# Edits to a nanobody directed against a bacterial peptidase

The target was a bacterial peptidase, with this sequence: MIRNFRSRTLRRLMERGEARRIHPQHRARVRDILVRLNASATPDDMNLPGFRLHPLKGEQAGYWAVTVSANWRVIFRFEEGHAADVDYLDYH

The starting nanobody, numbered sequentially along its chain, was: EVQLVESGGRLVRTGGSLRLSCAASGFTDSINMMGWFRQAPGKEREVVAAIERSGGFTWHADFVKGRFTISRDNAKNTVYLQMNSLKPEDTAVYYCAASKKFVVILREDYDYWGQGTQVTVSS

All structures were predicted, and every binding outcome was computed from them rather than measured.

## F102Y

The first design added a hydroxyl to Phe102 in the binder's CDR3, whose ring lay against target Met14, Glu15, Arg16 and Gly17 at the end of a helix. In summary, F102Y was a large predicted setback. The variant could not be placed on the target with confidence, possibly because the site had no room or polar partner for the hydroxyl. The starting nanobody remained the template, the best design so far and the basis for the next edit.

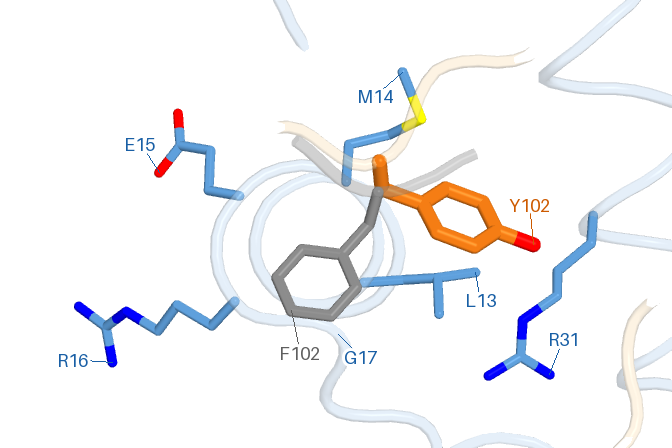
F102Y, overlaid on the template's pose near target Leu13 to Gly17 and Arg31, with the old side chain gray, the new one orange and target residues blue. Dashes in these pictures mark polar contacts in a single prediction; the discussion ignores those that don't recur across predictions.

## V103L

Leucine replaced CDR3 Val103, which touched target Met14 on one helix and Arg31, Leu34 and Val35 on another. The predicted grip of the V103L variant tightened greatly, and it became the template. Leu103 kept those contacts and also reached target Leu13, suggesting that the longer side chain better filled a hydrophobic hollow between the helices. Elsewhere, binder Trp59 gained a hydrogen bond to target Asp32, and binder Lys65 came near the similarly charged target Arg36.

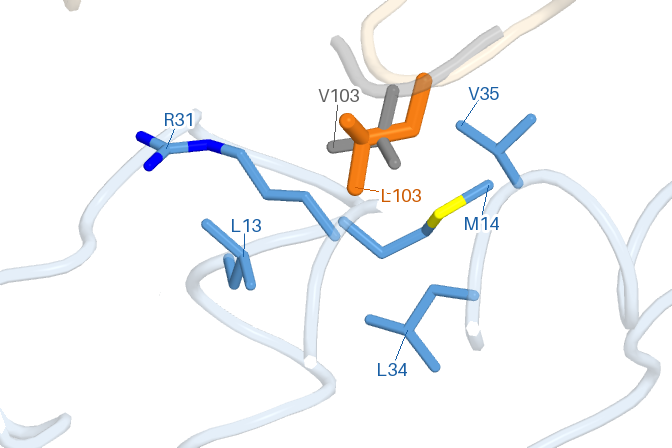
V103L with target Leu13, Met14, Arg31, Leu34 and Val35.

## W59R

This design put arginine in place of CDR2 Trp59, which hydrogen-bonded to target Asp32 and rested on Val35 and Arg36. With W59R, predicted binding got much worse. No reliable binding mode emerged. A positive charge may have been unwelcome beside the target's Arg36 and nonpolar Val35.

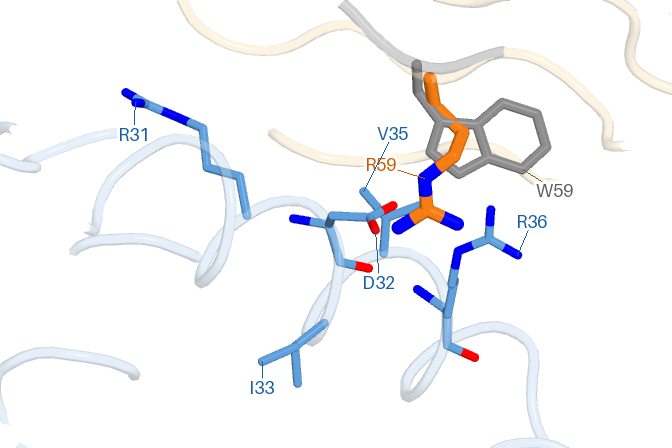
W59R, overlaid on the template's pose near target Asp32, Val35 and Arg36.

## F102D

Binder Phe102, which in this template contacted target Glu15, Arg16 and Gly17, was changed to aspartate. The computed result was a severe setback, and the model gave no trustworthy complex. The edit removed a broad nonpolar face and probably brought a negative charge close to target Glu15.

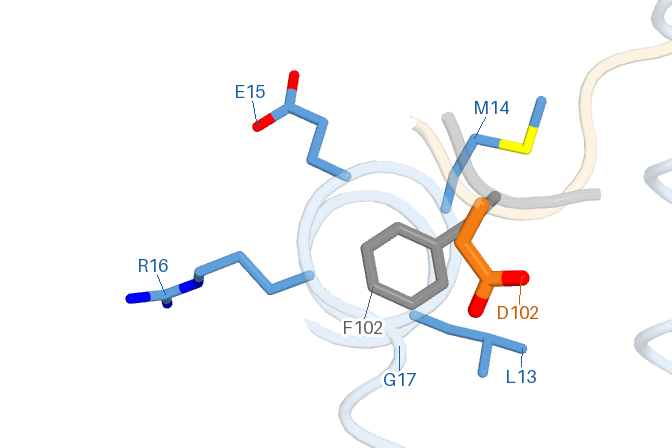
F102D with the target stretch from Leu13 to Gly17.

## W59D

Aspartate was next tried in place of binder Trp59, the indole lying against target Asp32, Val35 and Arg36. The modelled grip loosened sharply, and the nanobody's position became uncertain. Repulsion from target Asp32 was plausible, but since both charges had failed here, loss of nonpolar character was the simpler inference.

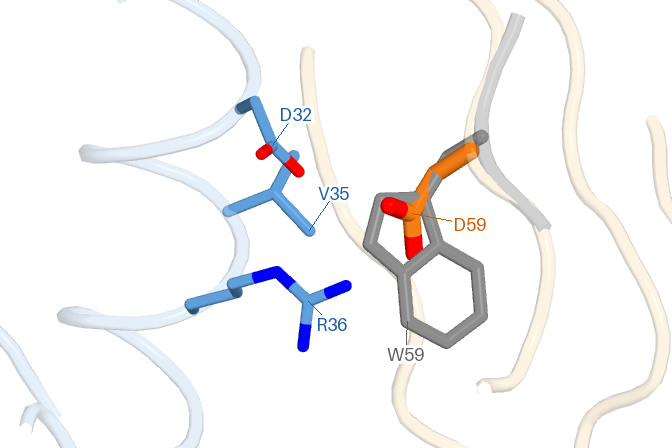
W59D, overlaid on the template's pose near target Asp32, Val35 and Arg36.

## E52R

This edit reversed the charge of CDR2 Glu52, which formed a salt bridge with target Arg31. For E52R, binding was predicted to get far worse. The complex could not be modelled confidently, probably because an attractive pair had given way to neighbouring positive charges.

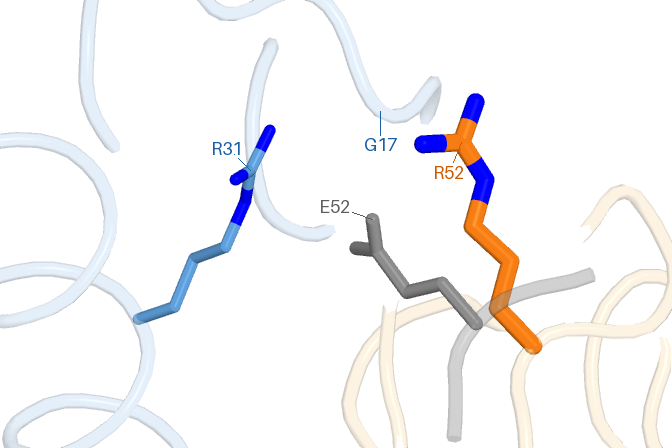
E52R with target Gly17 and Arg31.

## L106F

CDR3 Leu106, which sat on target Ala39, was enlarged to phenylalanine. The prediction amounted to a major setback. Phe106 touched target Met1 as well as Ala39, but binder Ile105 lost its contact with Ala39, and binder Trp59 its hydrogen bond to target Asp32. The rigid ring may have gained its extra reach by displacing neighbouring side chains.

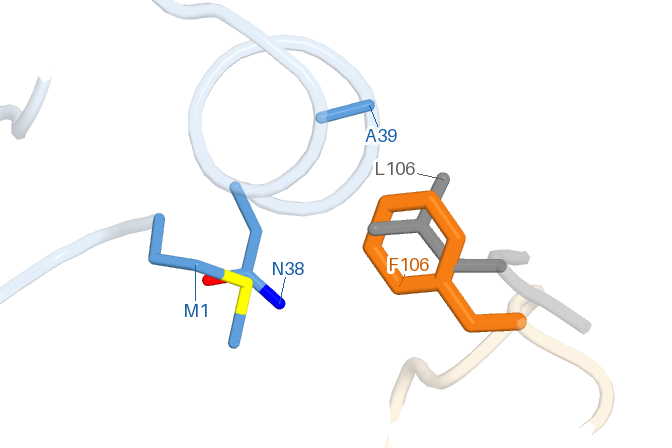
L106F with target Met1, Asn38 and Ala39.

## I105M

Methionine replaced CDR3 Ile105, which spanned target Val35 and Ala39, a helical turn apart. The variant's predicted hold on the target weakened greatly, with no dependable placement. A longer, flexible chain probably fitted this surface less well than compact, branched isoleucine.

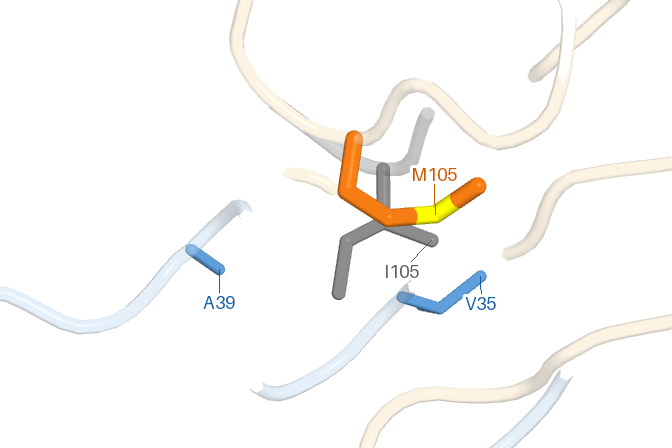
I105M with target Val35 and Ala39.

## I105V

The same binder isoleucine, lying across target Val35 and Ala39, was then shortened to valine. Here predicted binding got worse, though less so than with methionine. Val105 still met Val35 but no longer reached Ala39. Together, these edits suggested that the position needed both the branching and the length of isoleucine.

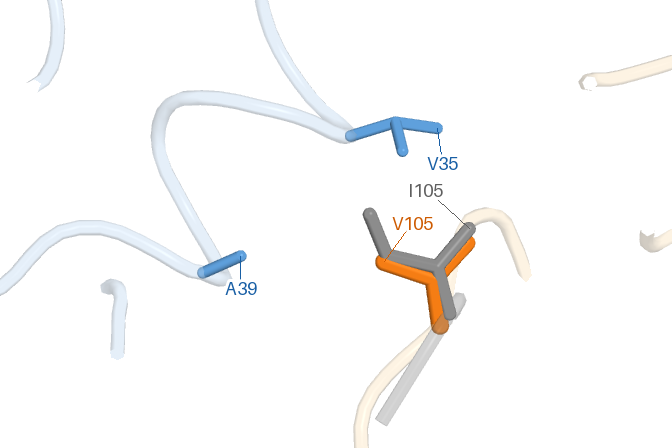
I105V with target Val35 and Ala39.

## E108R

CDR3 Glu108, which had no consistent contact with the target, was changed to arginine. In sum, E108R was a predicted improvement, and it joined V103L in the template. Arg108 only grazed target Met1 and Asn38, and binder Trp59 lost its hydrogen bond to target Asp32. These contacts did not explain the gain, which may have come from the change in charge.

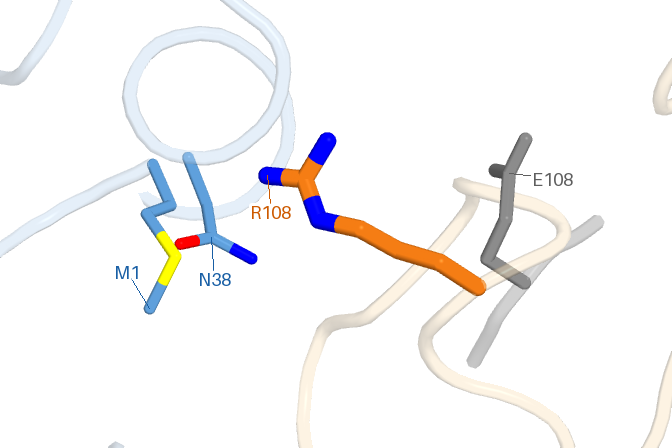
E108R with target Met1 and Asn38.

## F102L

Leucine took the place of binder Phe102, whose ring covered target Glu15, Arg16 and Gly17. The computed grip of the F102L variant loosened. Leu102 retained only Arg16. Binder Phe57 also drew away from target Asp32, and binder Leu103 from target Leu13, although binder Trp59 regained its hydrogen bond. Hydrophobicity alone apparently could not substitute for a flat ring.

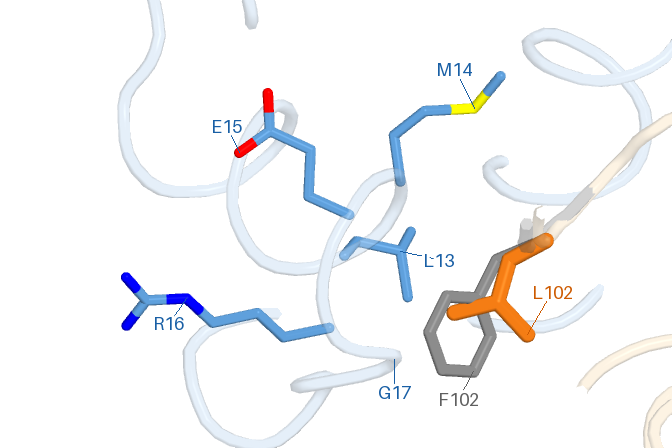
F102L with target residues Leu13 through Gly17.

## W59M

Binder Trp59, now resting only on target Val35, was replaced by methionine. With this edit, predicted binding stayed about where it was, and the template kept tryptophan. Met59 made no lasting contact, and binder Phe57 left target Asp32. The salt bridges from binder Glu52 to target Arg31 and from framework Asp62 to target Arg36 also disappeared. Why these losses cost so little was unclear. Set beside the arginine and aspartate variants of the earlier template, the result suggested that an uncharged, nonpolar side chain mattered more than the indole itself.

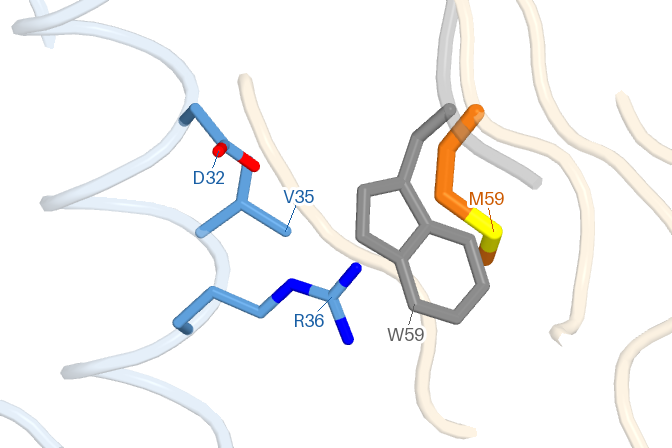
W59M with target Asp32, Val35 and Arg36.

## F102I

This design substituted isoleucine for binder Phe102 at the target's Glu15, Arg16 and Gly17 patch. The modelled outcome was a large setback. Ile102 touched only target Met14, and binder Phe57 lost contact with target Asp32. With tyrosine, aspartate and leucine also faring poorly, the site seemed to prefer a flat aromatic ring without a polar tip.

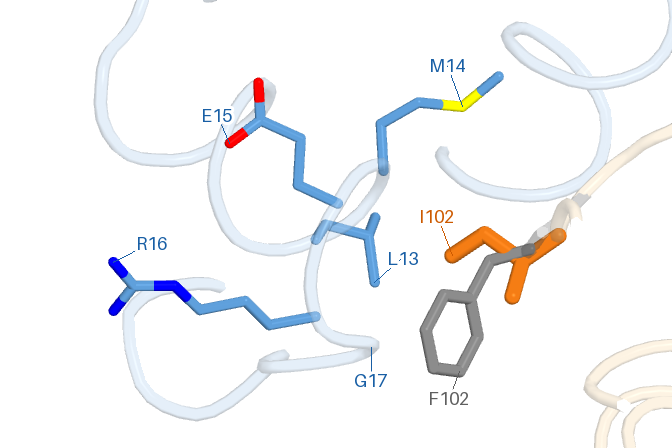
F102I with target Leu13, Met14, Glu15, Arg16 and Gly17.

## R108S

Binder Arg108, which just brushed target Met1 and Asn38, was cut back to serine. The predicted grip neither tightened nor loosened appreciably, and arginine stayed in the template. Ser108 had no stable partner on the target. The earlier gain therefore probably owed more to removing glutamate than to adding a positive charge.

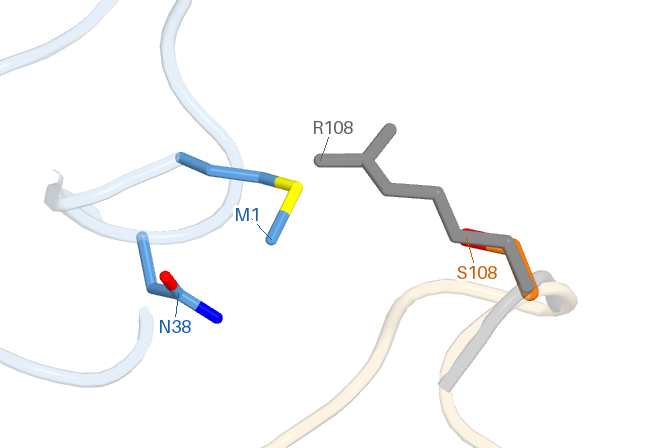
R108S with target Met1 and Asn38.

## F57Y

A hydroxyl was added to CDR2 Phe57, which lay along the target helix over Arg31, Asp32 and Val35. When it came to F57Y, predicted binding got better, and the edit was carried into the template. Tyr57 preserved the ring's contacts and added a hydrogen bond to Asp32, the likely source of the gain. The substitution that had been so costly at binder position 102 here found a carboxylate partner.

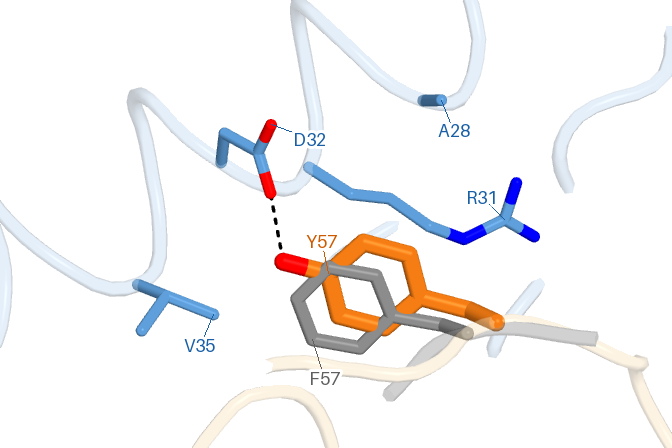
F57Y with target Ala28, Arg31, Asp32 and Val35.

## E52W

Tryptophan replaced binder Glu52, the salt-bridge partner of target Arg31. Overall, E52W was a predicted setback. Trp52 lay against target Leu13, Gly17 and Arg31, and the backbone of binder Gly56 gained a hydrogen bond to Arg31. However, the salt bridge was gone, and binder Tyr57 no longer packed against target Asp32. The new contacts apparently did not repay those losses, although a neutral residue did less harm than arginine had.

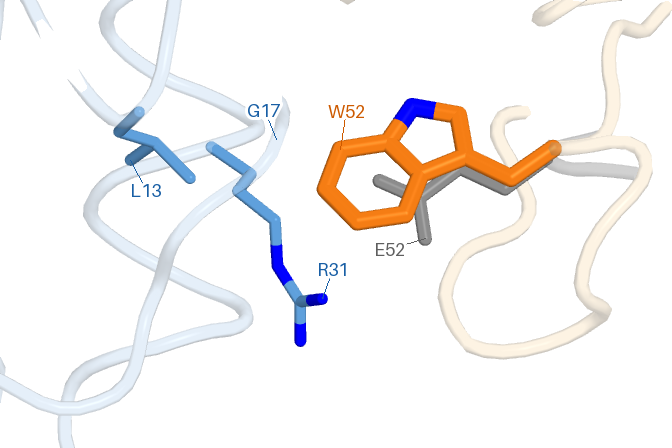
E52W with target Leu13, Gly17 and Arg31.

## R108Y

Binder Arg108, by now in only glancing contact with target Met1, was changed to tyrosine. The modelled grip was essentially unchanged, and the template was retained. Tyr108 did not engage the target consistently. Arginine, serine and tyrosine thus behaved alike, as would be expected of a peripheral position where the main liability was negative charge.

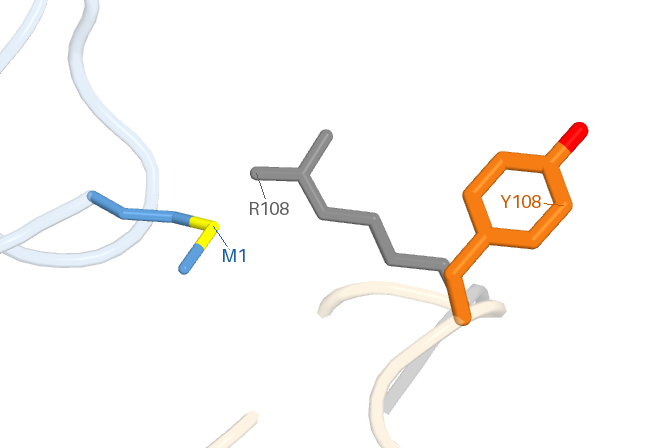
R108Y with target Met1.

## Y57K

Lysine replaced binder Tyr57, which covered target Arg31, Asp32 and Val35 and hydrogen-bonded to Asp32. With Y57K, computed binding got much worse, so tyrosine was kept. Lys57 formed a salt bridge with target Asp32, and binder Trp59 gained a hydrogen bond to the same residue, but the ring's packing was lost. Polar pairing, it appeared, could not replace aromatic cover of the helix.

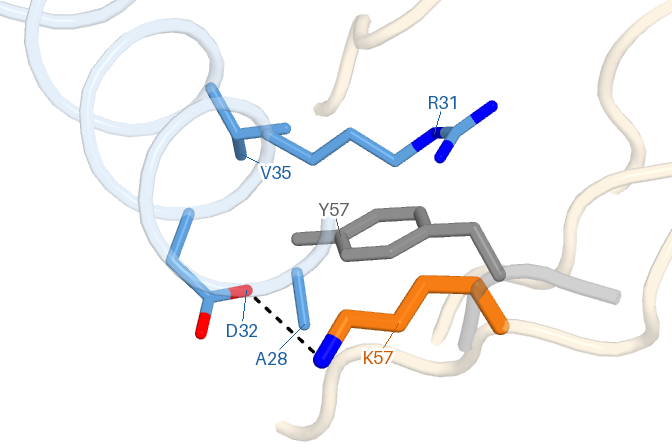
Y57K with target Ala28, Arg31, Asp32 and Val35.

## The final design: V103L, E108R and F57Y

The best design overall combined V103L, E108R and F57Y. It was predicted to bind far better than the starting nanobody, and its interface was modelled with confidence.

Its sequence was: EVQLVESGGRLVRTGGSLRLSCAASGFTDSINMMGWFRQAPGKEREVVAAIERSGGYTWHADFVKGRFTISRDNAKNTVYLQMNSLKPEDTAVYYCAASKKFLVILRRDYDYWGQGTQVTVSS

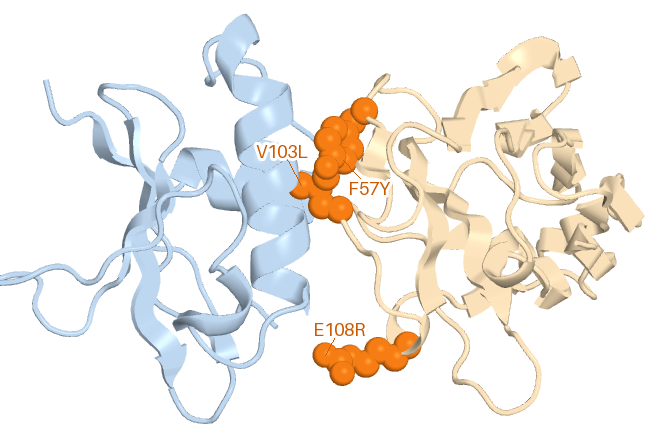
The whole final complex, with the target pale blue, the binder pale orange and the side chains changed by F57Y, V103L and E108R as orange spheres.

The predictions favored a binder that covered the target helix from Arg31 to Ala39, together with the adjacent Leu13 to Gly17 segment. CDR3 supplied closely fitted nonpolar side chains: phenylalanine at 102 against the helix end, leucine at 103 between the helices, isoleucine at 105 across target Val35 and Ala39, and leucine at 106 on Ala39.

In CDR2, they favored glutamate at 52 opposite target Arg31, and an aromatic ring at 57, preferably tyrosine, which could hydrogen-bond to target Asp32. Binder position 59 accepted either tryptophan or methionine. Framework Asp62 paired with target Arg36, but was never edited, so its contribution remained uncertain.

On the binder, the predictions argued against every tested replacement for Phe102, either charge at 59, arginine or tryptophan at 52, lysine at 57, a shorter or unbranched chain at 105, phenylalanine at 106 and glutamate at 108. In the models, added contacts tended to help when the existing packing survived, and not when they came at its expense.